An antibody Fv against a DUF493 domain-containing protein

The starting design is an antibody Fv that sits across a helix and the adjoining loop of a DUF493 domain-containing protein from Flavobacteriales. All structures and outcomes here are computed predictions, untested by experiment. Residues are numbered sequentially along each chain.

Target: MQQNTKDETFYNRFHQQLLESNKWPCVYVFKFIIPSSDSNKGILLDLFENDKVEINVRASSNGKYTSISIVGKFESPEIIVHKHKQASKIPNIIQL

Starting design: VH: EVKLVESGGGLVQPGGSLRLSCATSGFFSRIRSLAWVRQPPGKALEWLAFIEIYTEDSTTDYSASVKGRFTISRDNSQSILYLQMNTLRAEDSATYYCARIRRYYGGNNYWGQGTLVTVSA VL: QVLMTQTPLSLPVSLGDQASISCRSSQSLLNSIGDNMLEWYLQKPGQSPKLLIYKASNRASGVPDRFSGSGSGTDFTLKISRVEAEDLGVYYCFQKPSTPFTFGGGTKLEIK

Backbone model:
């Protein structure tokens, strides 16, 4: 989904759903797809450097897209929303 | 909180070798990018090398001034960053810092106190 | 290689003065998400460098609000609204992620 066009109403609703659906801290899975770019991959991965996460990176068969899975235990829904907001700045990112 | 402490500096003759260590504490396994930076006495800071680990593979790069002579490496089990310095020259005399400097994102930089290397006959 | 040019090299001030330091890069430091990848460091005598400003204008944790960074692309400024004795030392601008990462030549802030 193209979340870089979402407004604050979307993120407030998302925050509420995270709070209501989970007990915190909880395990959360981020899944991203980007047009392949070492710099944009670096930006995305560095966003999580201070978090205890497992990262899986896979290129598409033709190398044009990169799939990134990031799994970790996070303290609050605010952290999840913040990560999604920051990731949304990456050009043509898909956040699943 | 990350803490970085360099060691291994000292006096060495030209052509000699020295290995610097940077002991890290805190969440070392989450630190993906570490660097060495040096400062000759009275001179500006000079970045030398980085090592990045995003998955199982690591990527390194070096400044032209040390490429081929210096090797950066890390031992994740001991939480230590290394700089192997070979074929030392007088112009390599400097205080050497290890640092956490995120390559593609900003903030949360950490620096060690530095260790002095003097290359003199 | 991205060249970083700082001016002035030496900046004598009286305590309480406003100070301004310029940094120019040979290439744009703007990245794909709109951040200027320019940092400012202060190095006090006998100490390691300490981060003051990241992404051109964001103060690092614990940095007083008398420090401010501005600029975009290739032209950047660090401003100190009221110099205190603890601000004396050498200021460096720094670019990443283009390797080699490069520092400016430094600006020594010192008492007149």
């Amino acid at each position: 989904m193209q979340q870089n066009t979402k407004d604050e109403t979307f993120y407030n609703r998302f925050h509420q759903q995270l709070l209501e659906s989970n007990k915190w801290p909880c395990v959360y899975v981020f899944k991203f797809i980007i047009p392949s770019s070492d710099s944009n991959k670096g930006i995305l991965l560095d966003l999580f450097e201070n978090d205890k996460v497992e990262i899986n990176v896979r290129a598409s068969s033709n190398g044009k897209y990169t799939s990134i899975s990031i799994v970790g235990k996070f303290e609050s829904p605010e952290i999840i929303v913040h990560k999604h907001k920051q990731a949304s700045k990456i050009p043509n990112i898909i956040q699943l | 909180e990350v803490k970085l402490v360099e060691s291994g500096g000292g006096l060495v003759q030209p052509g000699g070798s020295l290995r610097l260590s940077c002991a890290t504490s805190g969440f070392f396994s989450r630190i993906r990018s570490l660097a060495w930076v040096r400062q000759p006495p009275g001179k500006a800071l000079e970045w030398l090398a980085f090592i990045e680990i995003y998955t199982e593979d690591s990527t390194t790069d070096y400044s032209a001034s040390v490429k081929g002579r210096f090797t950066i490496s890390r031992d994740n089990s001991q939480s230590i960053l290394y700089l192997q310095m070979n074929t030392l020259r007088a112009e390599d005399s400097a205080t050497y810092y290890c640092a956490r400097i995120r390559r593609y994102y900003g903030g949360n930089n950490y620096w060690g106190q530095g260790t002095l290397v003097t290359v003199s006959a | 290689q991205v060249l970083m040019t700082q001016t002035p090299l030496s900046l004598p001030v009286s305590l309480g003065d406003q100070a301004s330091i310029s940094c120019r890069s040979s290439q744009s430091l703007l990245n794909s998400i709109g951040d200027n990848m320019l940092e400012w460091y202060l190095q006090k005598p006998g100490q390691s460098p300490k981060l003051l400003i990241y992404k051109a204008s964001n103060r690092a944790s614990g940095v007083p609000d008398r420090f401010s960074g501005s600029g975009s692309g290739t032209d950047f400024t660090l401003k100190i609204s009221r110099v205190e004795a603890e601000d004396l030392g050498v200021y460096y601008c720094f670019q990443k992620p283009s390797t080699p990462f490069t520092f400016g030549g430094g600006t020594k802030l010192e008492i007149k």

In CDR-H3, heavy R100 forms a salt bridge with target E49, while heavy R102, Y104 and Y105 gather around target D46. Heavy Y54 lies against target L45, and heavy R30 reaches the target loop at N50 to K52. Light S32 hydrogen-bonds to target N40, and light I33 rests on target I43, K89 and I90. Each step is made on the current lead, the best design so far, and compared with it.

The first step, heavy S29R, is predicted to impair binding. Neither serine nor arginine keeps a steady hold on the target from this CDR-H1 position, so the contacts leave the loss unexplained.

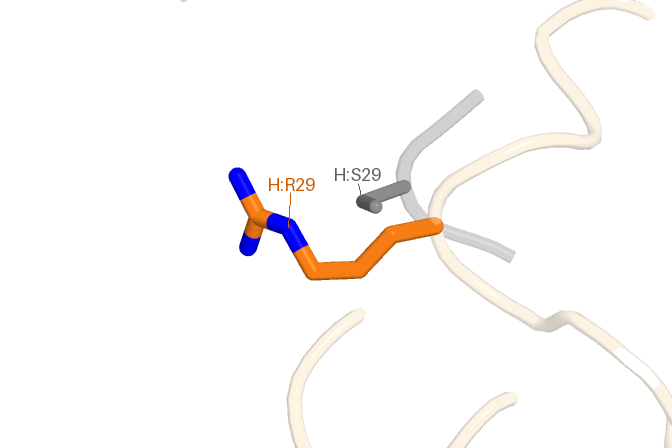
Heavy S29R, with no target residue near enough to draw; close-ups show old side chains in gray, new ones in orange and target residues in blue. These views use one predicted model apiece and draw its polar contacts as dashes; only those that persist from model to model count as bonds in the text.

Heavy R30K + R102E + Y105F is strongly disfavored by the calculation, which cannot place the variant reliably. All three original residues touch the target. Putting glutamate where heavy R102 meets acidic target D46 and E49 plausibly causes repulsion, though its share cannot be separated.

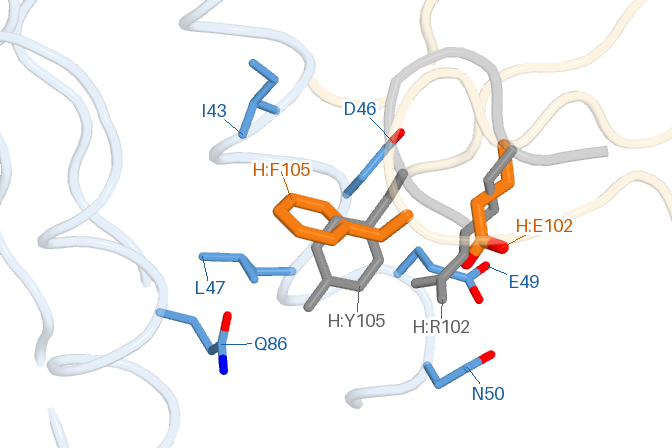
Heavy Y105F and R102E with target I43, D46, L47, E49, N50 and Q86.

Heavy I31K is expected to reduce affinity. The isoleucine only grazes target E49, whereas lysine lies against target L45, E49 and I55, and heavy R30 loses target K52. The added contact may not repay the cost of bringing a charge, without a salt bridge, against partly nonpolar surface.

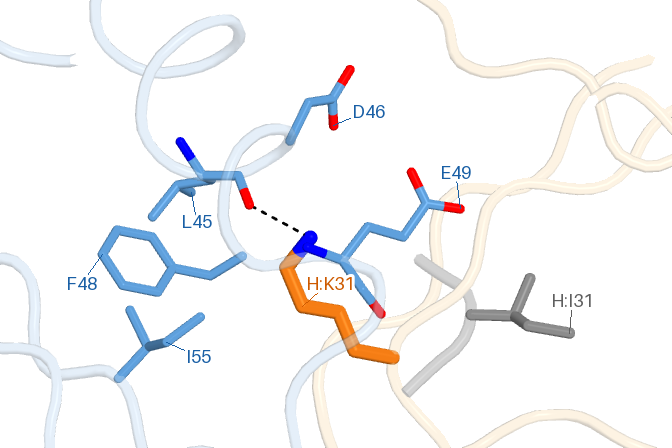
Heavy I31K with target L45, D46, F48, E49 and I55.

With heavy I31T + Y105H + light N31Q, the expected affinity falls sharply. Heavy Y105 packs against target D46 and L47 in the lead, while the other two residues merely brush the target. The variant has no dependable pose from which to assign a cause.

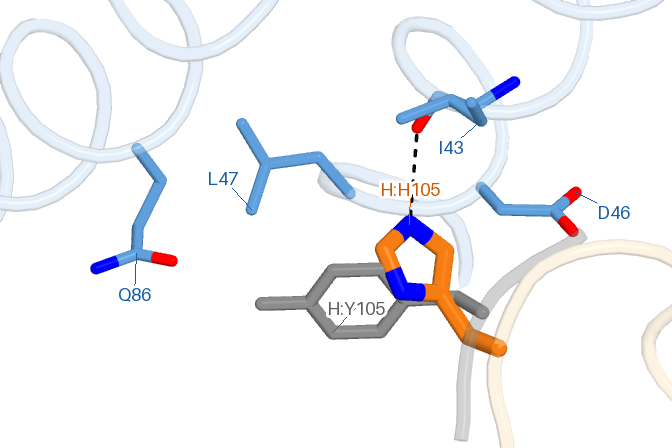
Heavy Y105H with target I43, D46, L47 and Q86.

Heavy R102S + light S32G + I33Y is expected to hurt. Heavy S102 stays against target D46 but lacks the arginine's backbone hydrogen bond and its reach to target E49. Light G32 gives up target N40 and P91. Light Y33 takes over both and also bonds to target S39, apparently without enough benefit overall.

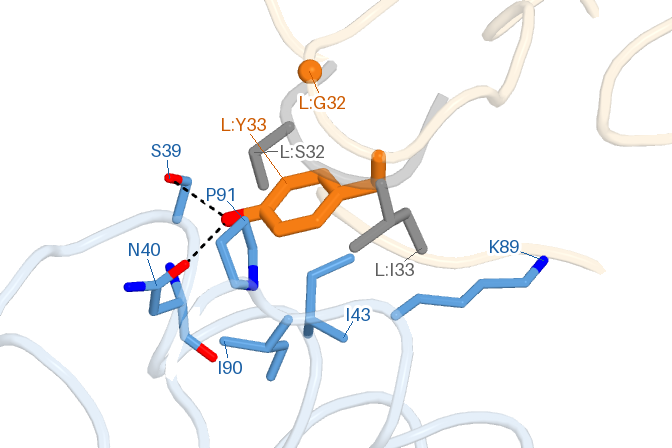
Light I33Y and S32G with target S39, N40, I43, K89, I90 and P91.

Heavy F28T leaves predicted binding about the same. Neither side chain in this CDR-H1 position holds the target, and small contact changes nearby seem to balance out. The starting design remains the current lead.

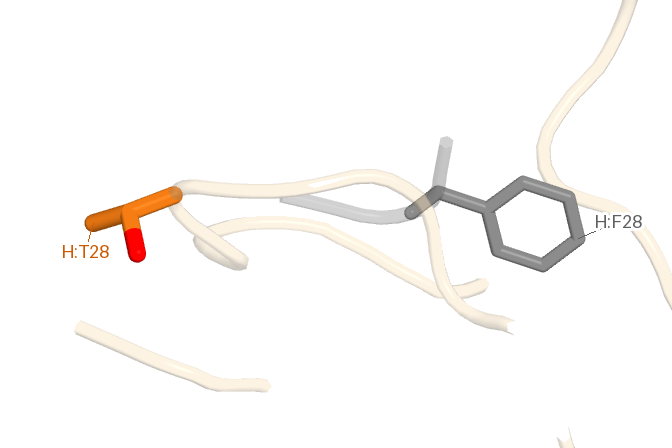
Heavy F28T, with the old binder laid onto the new pose and no target residue near enough to draw.

Light I33Y alone is disfavored by the calculation. Tyrosine again bonds to target S39 and N40, but it no longer packs on target K89, and light S32 loses target N40 and P91. Light K55 also comes close to the like charge of target K89. The larger ring seems to take over its neighbor's contacts at a net cost.

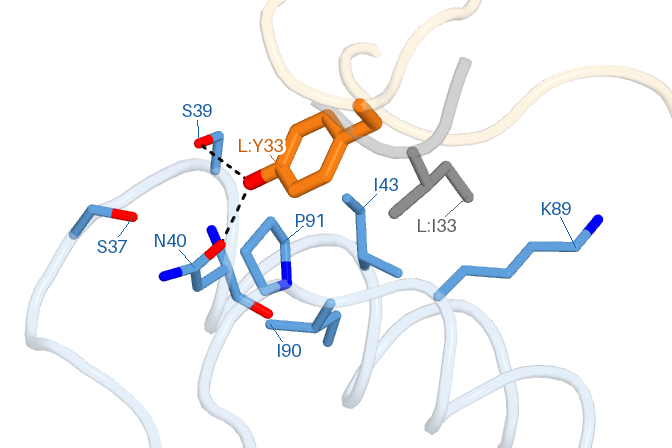
Light I33Y with target S37, S39, N40, I43, K89, I90 and P91.

Heavy E52Y is predicted to improve binding. The glutamate in CDR-H2 has no steady partner, whereas tyrosine packs against target L45 and hydrogen-bonds to its backbone, a plausible source of the gain. The pose shifts: heavy S33 and Y54 bond to target E49 and K41 respectively, while heavy Y104 leaves target S39 and G42. This variant becomes the current lead.

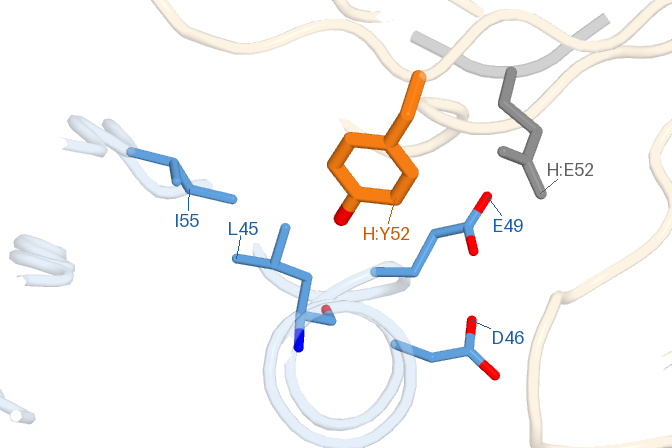
Heavy E52Y with target L45, D46, E49 and I55.

The calculation favors heavy F28T + Y52E + Y105H. The restored glutamate trades contact with target L45 for a salt bridge to target K41. Heavy H105 keeps the main-chain bond to target D46 and exchanges packing on target L47 for packing and a hydrogen bond at target E49. Heavy T28 stays out of contact. The new polar pairings may explain the gain, but neither is isolated. All three substitutions are carried forward.

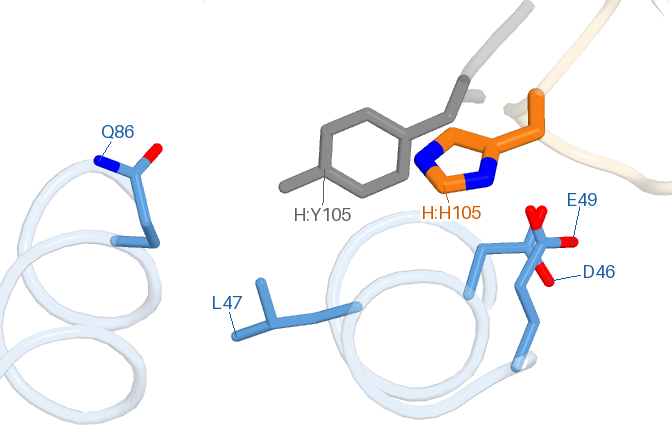
Heavy Y105H with target D46, L47, E49 and Q86.

Heavy R32Y is expected to reduce affinity. In the current lead, this CDR-H1 arginine bonds to the backbone of target D51 and packs against target I55. Tyrosine only skims target E49, and heavy H105 loses its main-chain bond to target D46. New contacts from heavy R30 and I31 apparently do not replace the long, flexible hydrogen-bond donor.

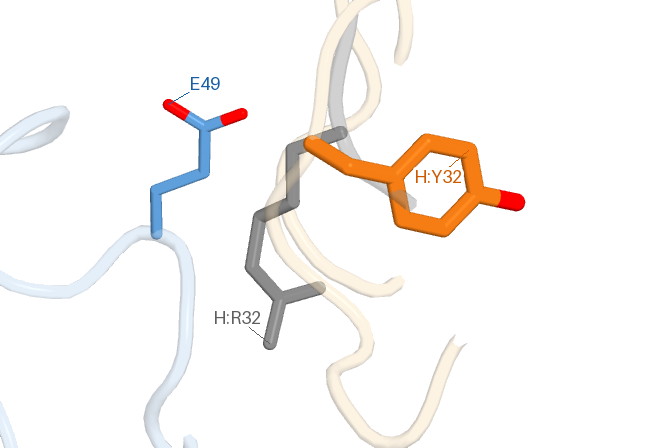
Heavy R32Y near target E49, with the old binder laid onto the new pose.

A large loss of affinity is predicted for heavy R32A + H105F + light K96I. Alanine gives up target D51 and I55. Phenylalanine cannot make the histidine's hydrogen bond to target E49 and settles against target I43 and L47. Light position 96 has no steady contact either way. The pose shifts and light S32 loses its hold, so several losses may add up.

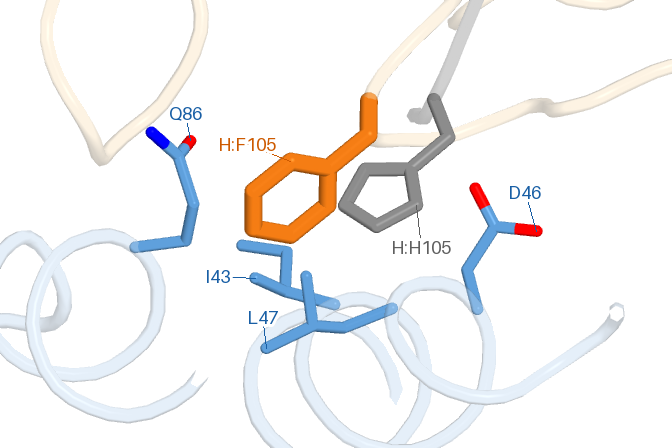
Heavy H105F with target I43, D46, L47 and Q86, the old binder laid onto the new pose.

Heavy S29F + T55I + Y104F is expected to hurt badly, and no trustworthy pose emerges. In the lead, heavy S29 and T55 bond to the backbone of target E49 and I55 respectively, and heavy Y104 rests on target I43 and D46. Each substitution removes a hydroxyl, and the lost polar anchoring may matter.

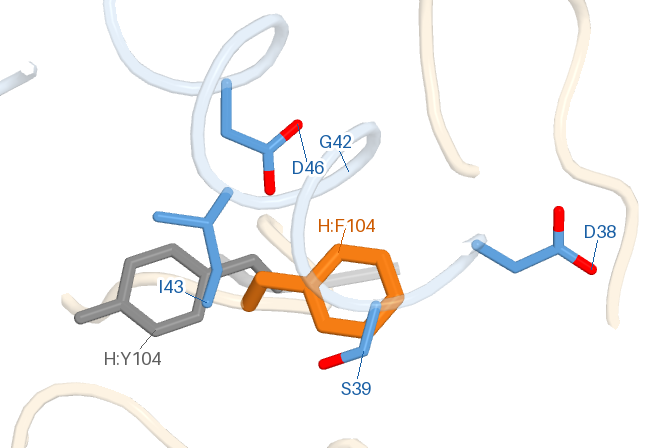
Heavy Y104F with target D38, S39, G42, I43 and D46.

Heavy R32Y + R102H + light S32Y is predicted to impair binding severely, again leaving the placement uncertain. It repeats a substitution already disfavored alone, removes the arginine that pairs with target E49, and puts a bulky ring where light S32 fits against target N40 and P91.

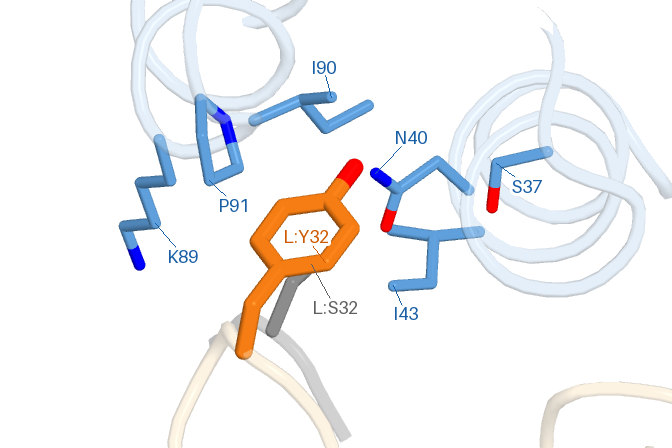
Light S32Y with target S37, N40, I43, K89, I90 and P91, the variant laid onto the earlier design's pose.

Heavy S33H + E52Y + light P97Q is expected to enhance affinity. Heavy Y52 replaces the salt bridge to target K41 with packing on target G42 and L45 and a hydrogen bond to target D46. In CDR-L3, light Q97 bonds to target S39, which proline only touches. Heavy H33 has no steady contact, but heavy I31 now nestles against target F48, E49 and I55. The tyrosine's earlier result suggests that it contributes, though credit belongs to the set, which forms the new lead.

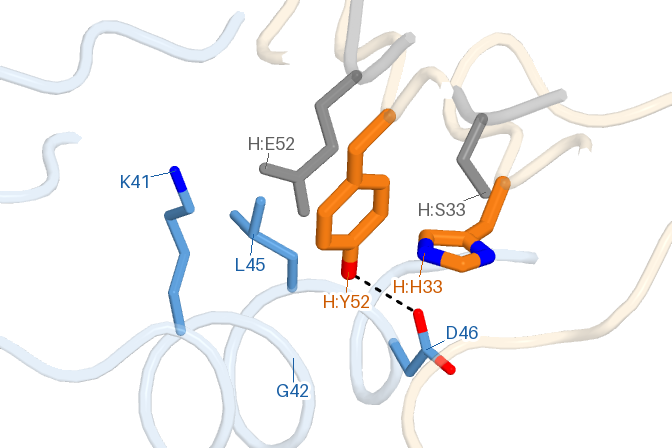
Heavy E52Y and S33H with target K41, G42, L45 and D46.

Heavy I31E makes no clear difference to predicted affinity. Glutamate abandons the isoleucine's packing on target F48, E49 and I55, but heavy R32 picks up target I55 and the backbone of target V53, perhaps in compensation. The lead keeps isoleucine.

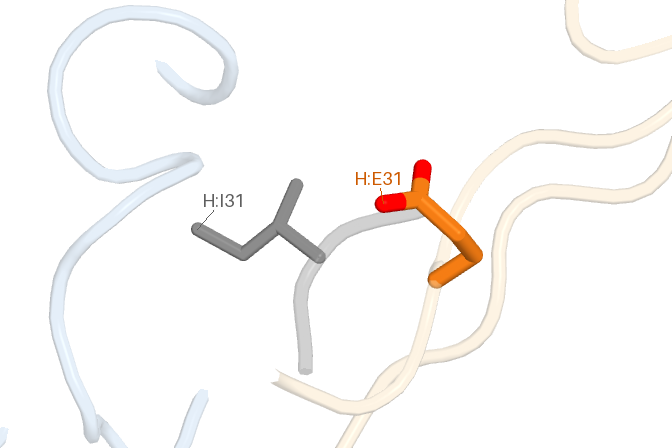
Heavy I31E, with the old binder laid onto the new pose and no target residue near enough to draw.

The calculation strongly disfavors heavy Y52H + R103T + light Q97S. All three replacements are smaller and scarcely reach the target. Heavy position 52 loses its packing and its bond to target D46, heavy position 103 loses a salt bridge to target D38 and a main-chain bond to target D46, and light position 97 loses its bond to target S39. Together they probably loosen the grip along the helix.

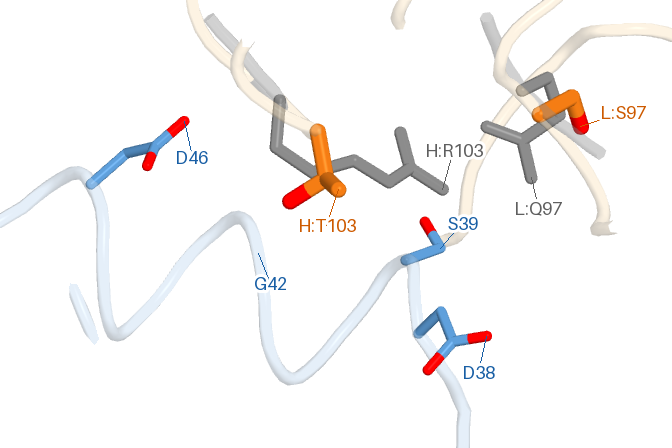
Heavy R103T and light Q97S with target D38, S39, G42 and D46.

Heavy Y104K is expected to reduce affinity greatly. The tyrosine packs against target I43 and D46 and bonds to the latter through its main chain. With lysine the pose shifts, that bond moves to target E49, and the new charge lies near target K83. Heavy S29 and I31 also lose their contacts with target E49. The ring seems to seat CDR-H3 in a way that lysine cannot, despite the nearby acids.

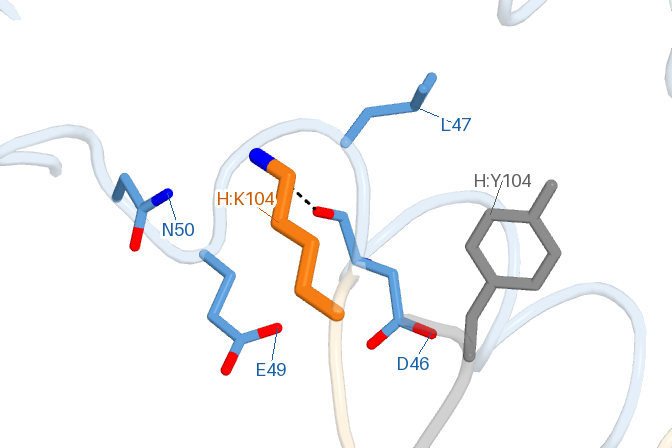
Heavy Y104K with target D46, L47, E49 and N50, the old binder laid onto the new pose.

The best design overall carries heavy F28T + S33H + E52Y + Y105H + light P97Q. It is predicted to bind far better than the start, with a confidently modelled interface.

Final design: VH: EVKLVESGGGLVQPGGSLRLSCATSGFTSRIRHLAWVRQPPGKALEWLAFIYIYTEDSTTDYSASVKGRFTISRDNSQSILYLQMNTLRAEDSATYYCARIRRYHGGNNYWGQGTLVTVSA VL: QVLMTQTPLSLPVSLGDQASISCRSSQSLLNSIGDNMLEWYLQKPGQSPKLLIYKASNRASGVPDRFSGSGSGTDFTLKISRVEAEDLGVYYCFQKQSTPFTFGGGTKLEIK

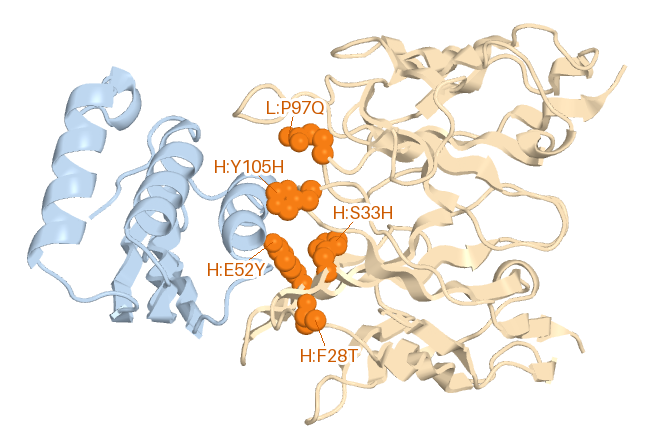
The final complex, with the target pale blue, the binder pale orange and side chains that differ from the start as orange spheres.

The predictions favor a binder that covers the target helix from D38 to F48 and pairs with the acids along and just beyond it. Arginines at heavy 100 and 102 meet target E49, and another at heavy 103 meets target D38, while the main chain of heavy 103 to 105 bonds to target D46. Tyrosines at heavy 52, 54 and 104 cover the nonpolar surface around target L45 and I43, with the clearest evidence for heavy 52 and 104. Compact light S32 and I33 suit the edge near target N40 and I90. Heavy H105 and light Q97 offer polar side chains near target E49 and S39, though both are favored only in combinations.

Heavy 28 tolerates threonine, and heavy 31 tolerates glutamate. The predictions argue against lysine at heavy 31 or 104, arginine at heavy 29, and tyrosine at heavy 32 or light 33. They also disfavor every combination that removes a CDR-H3 arginine. Extra contacts at one position are not enough, since a substitution can make them while its neighbors lose theirs.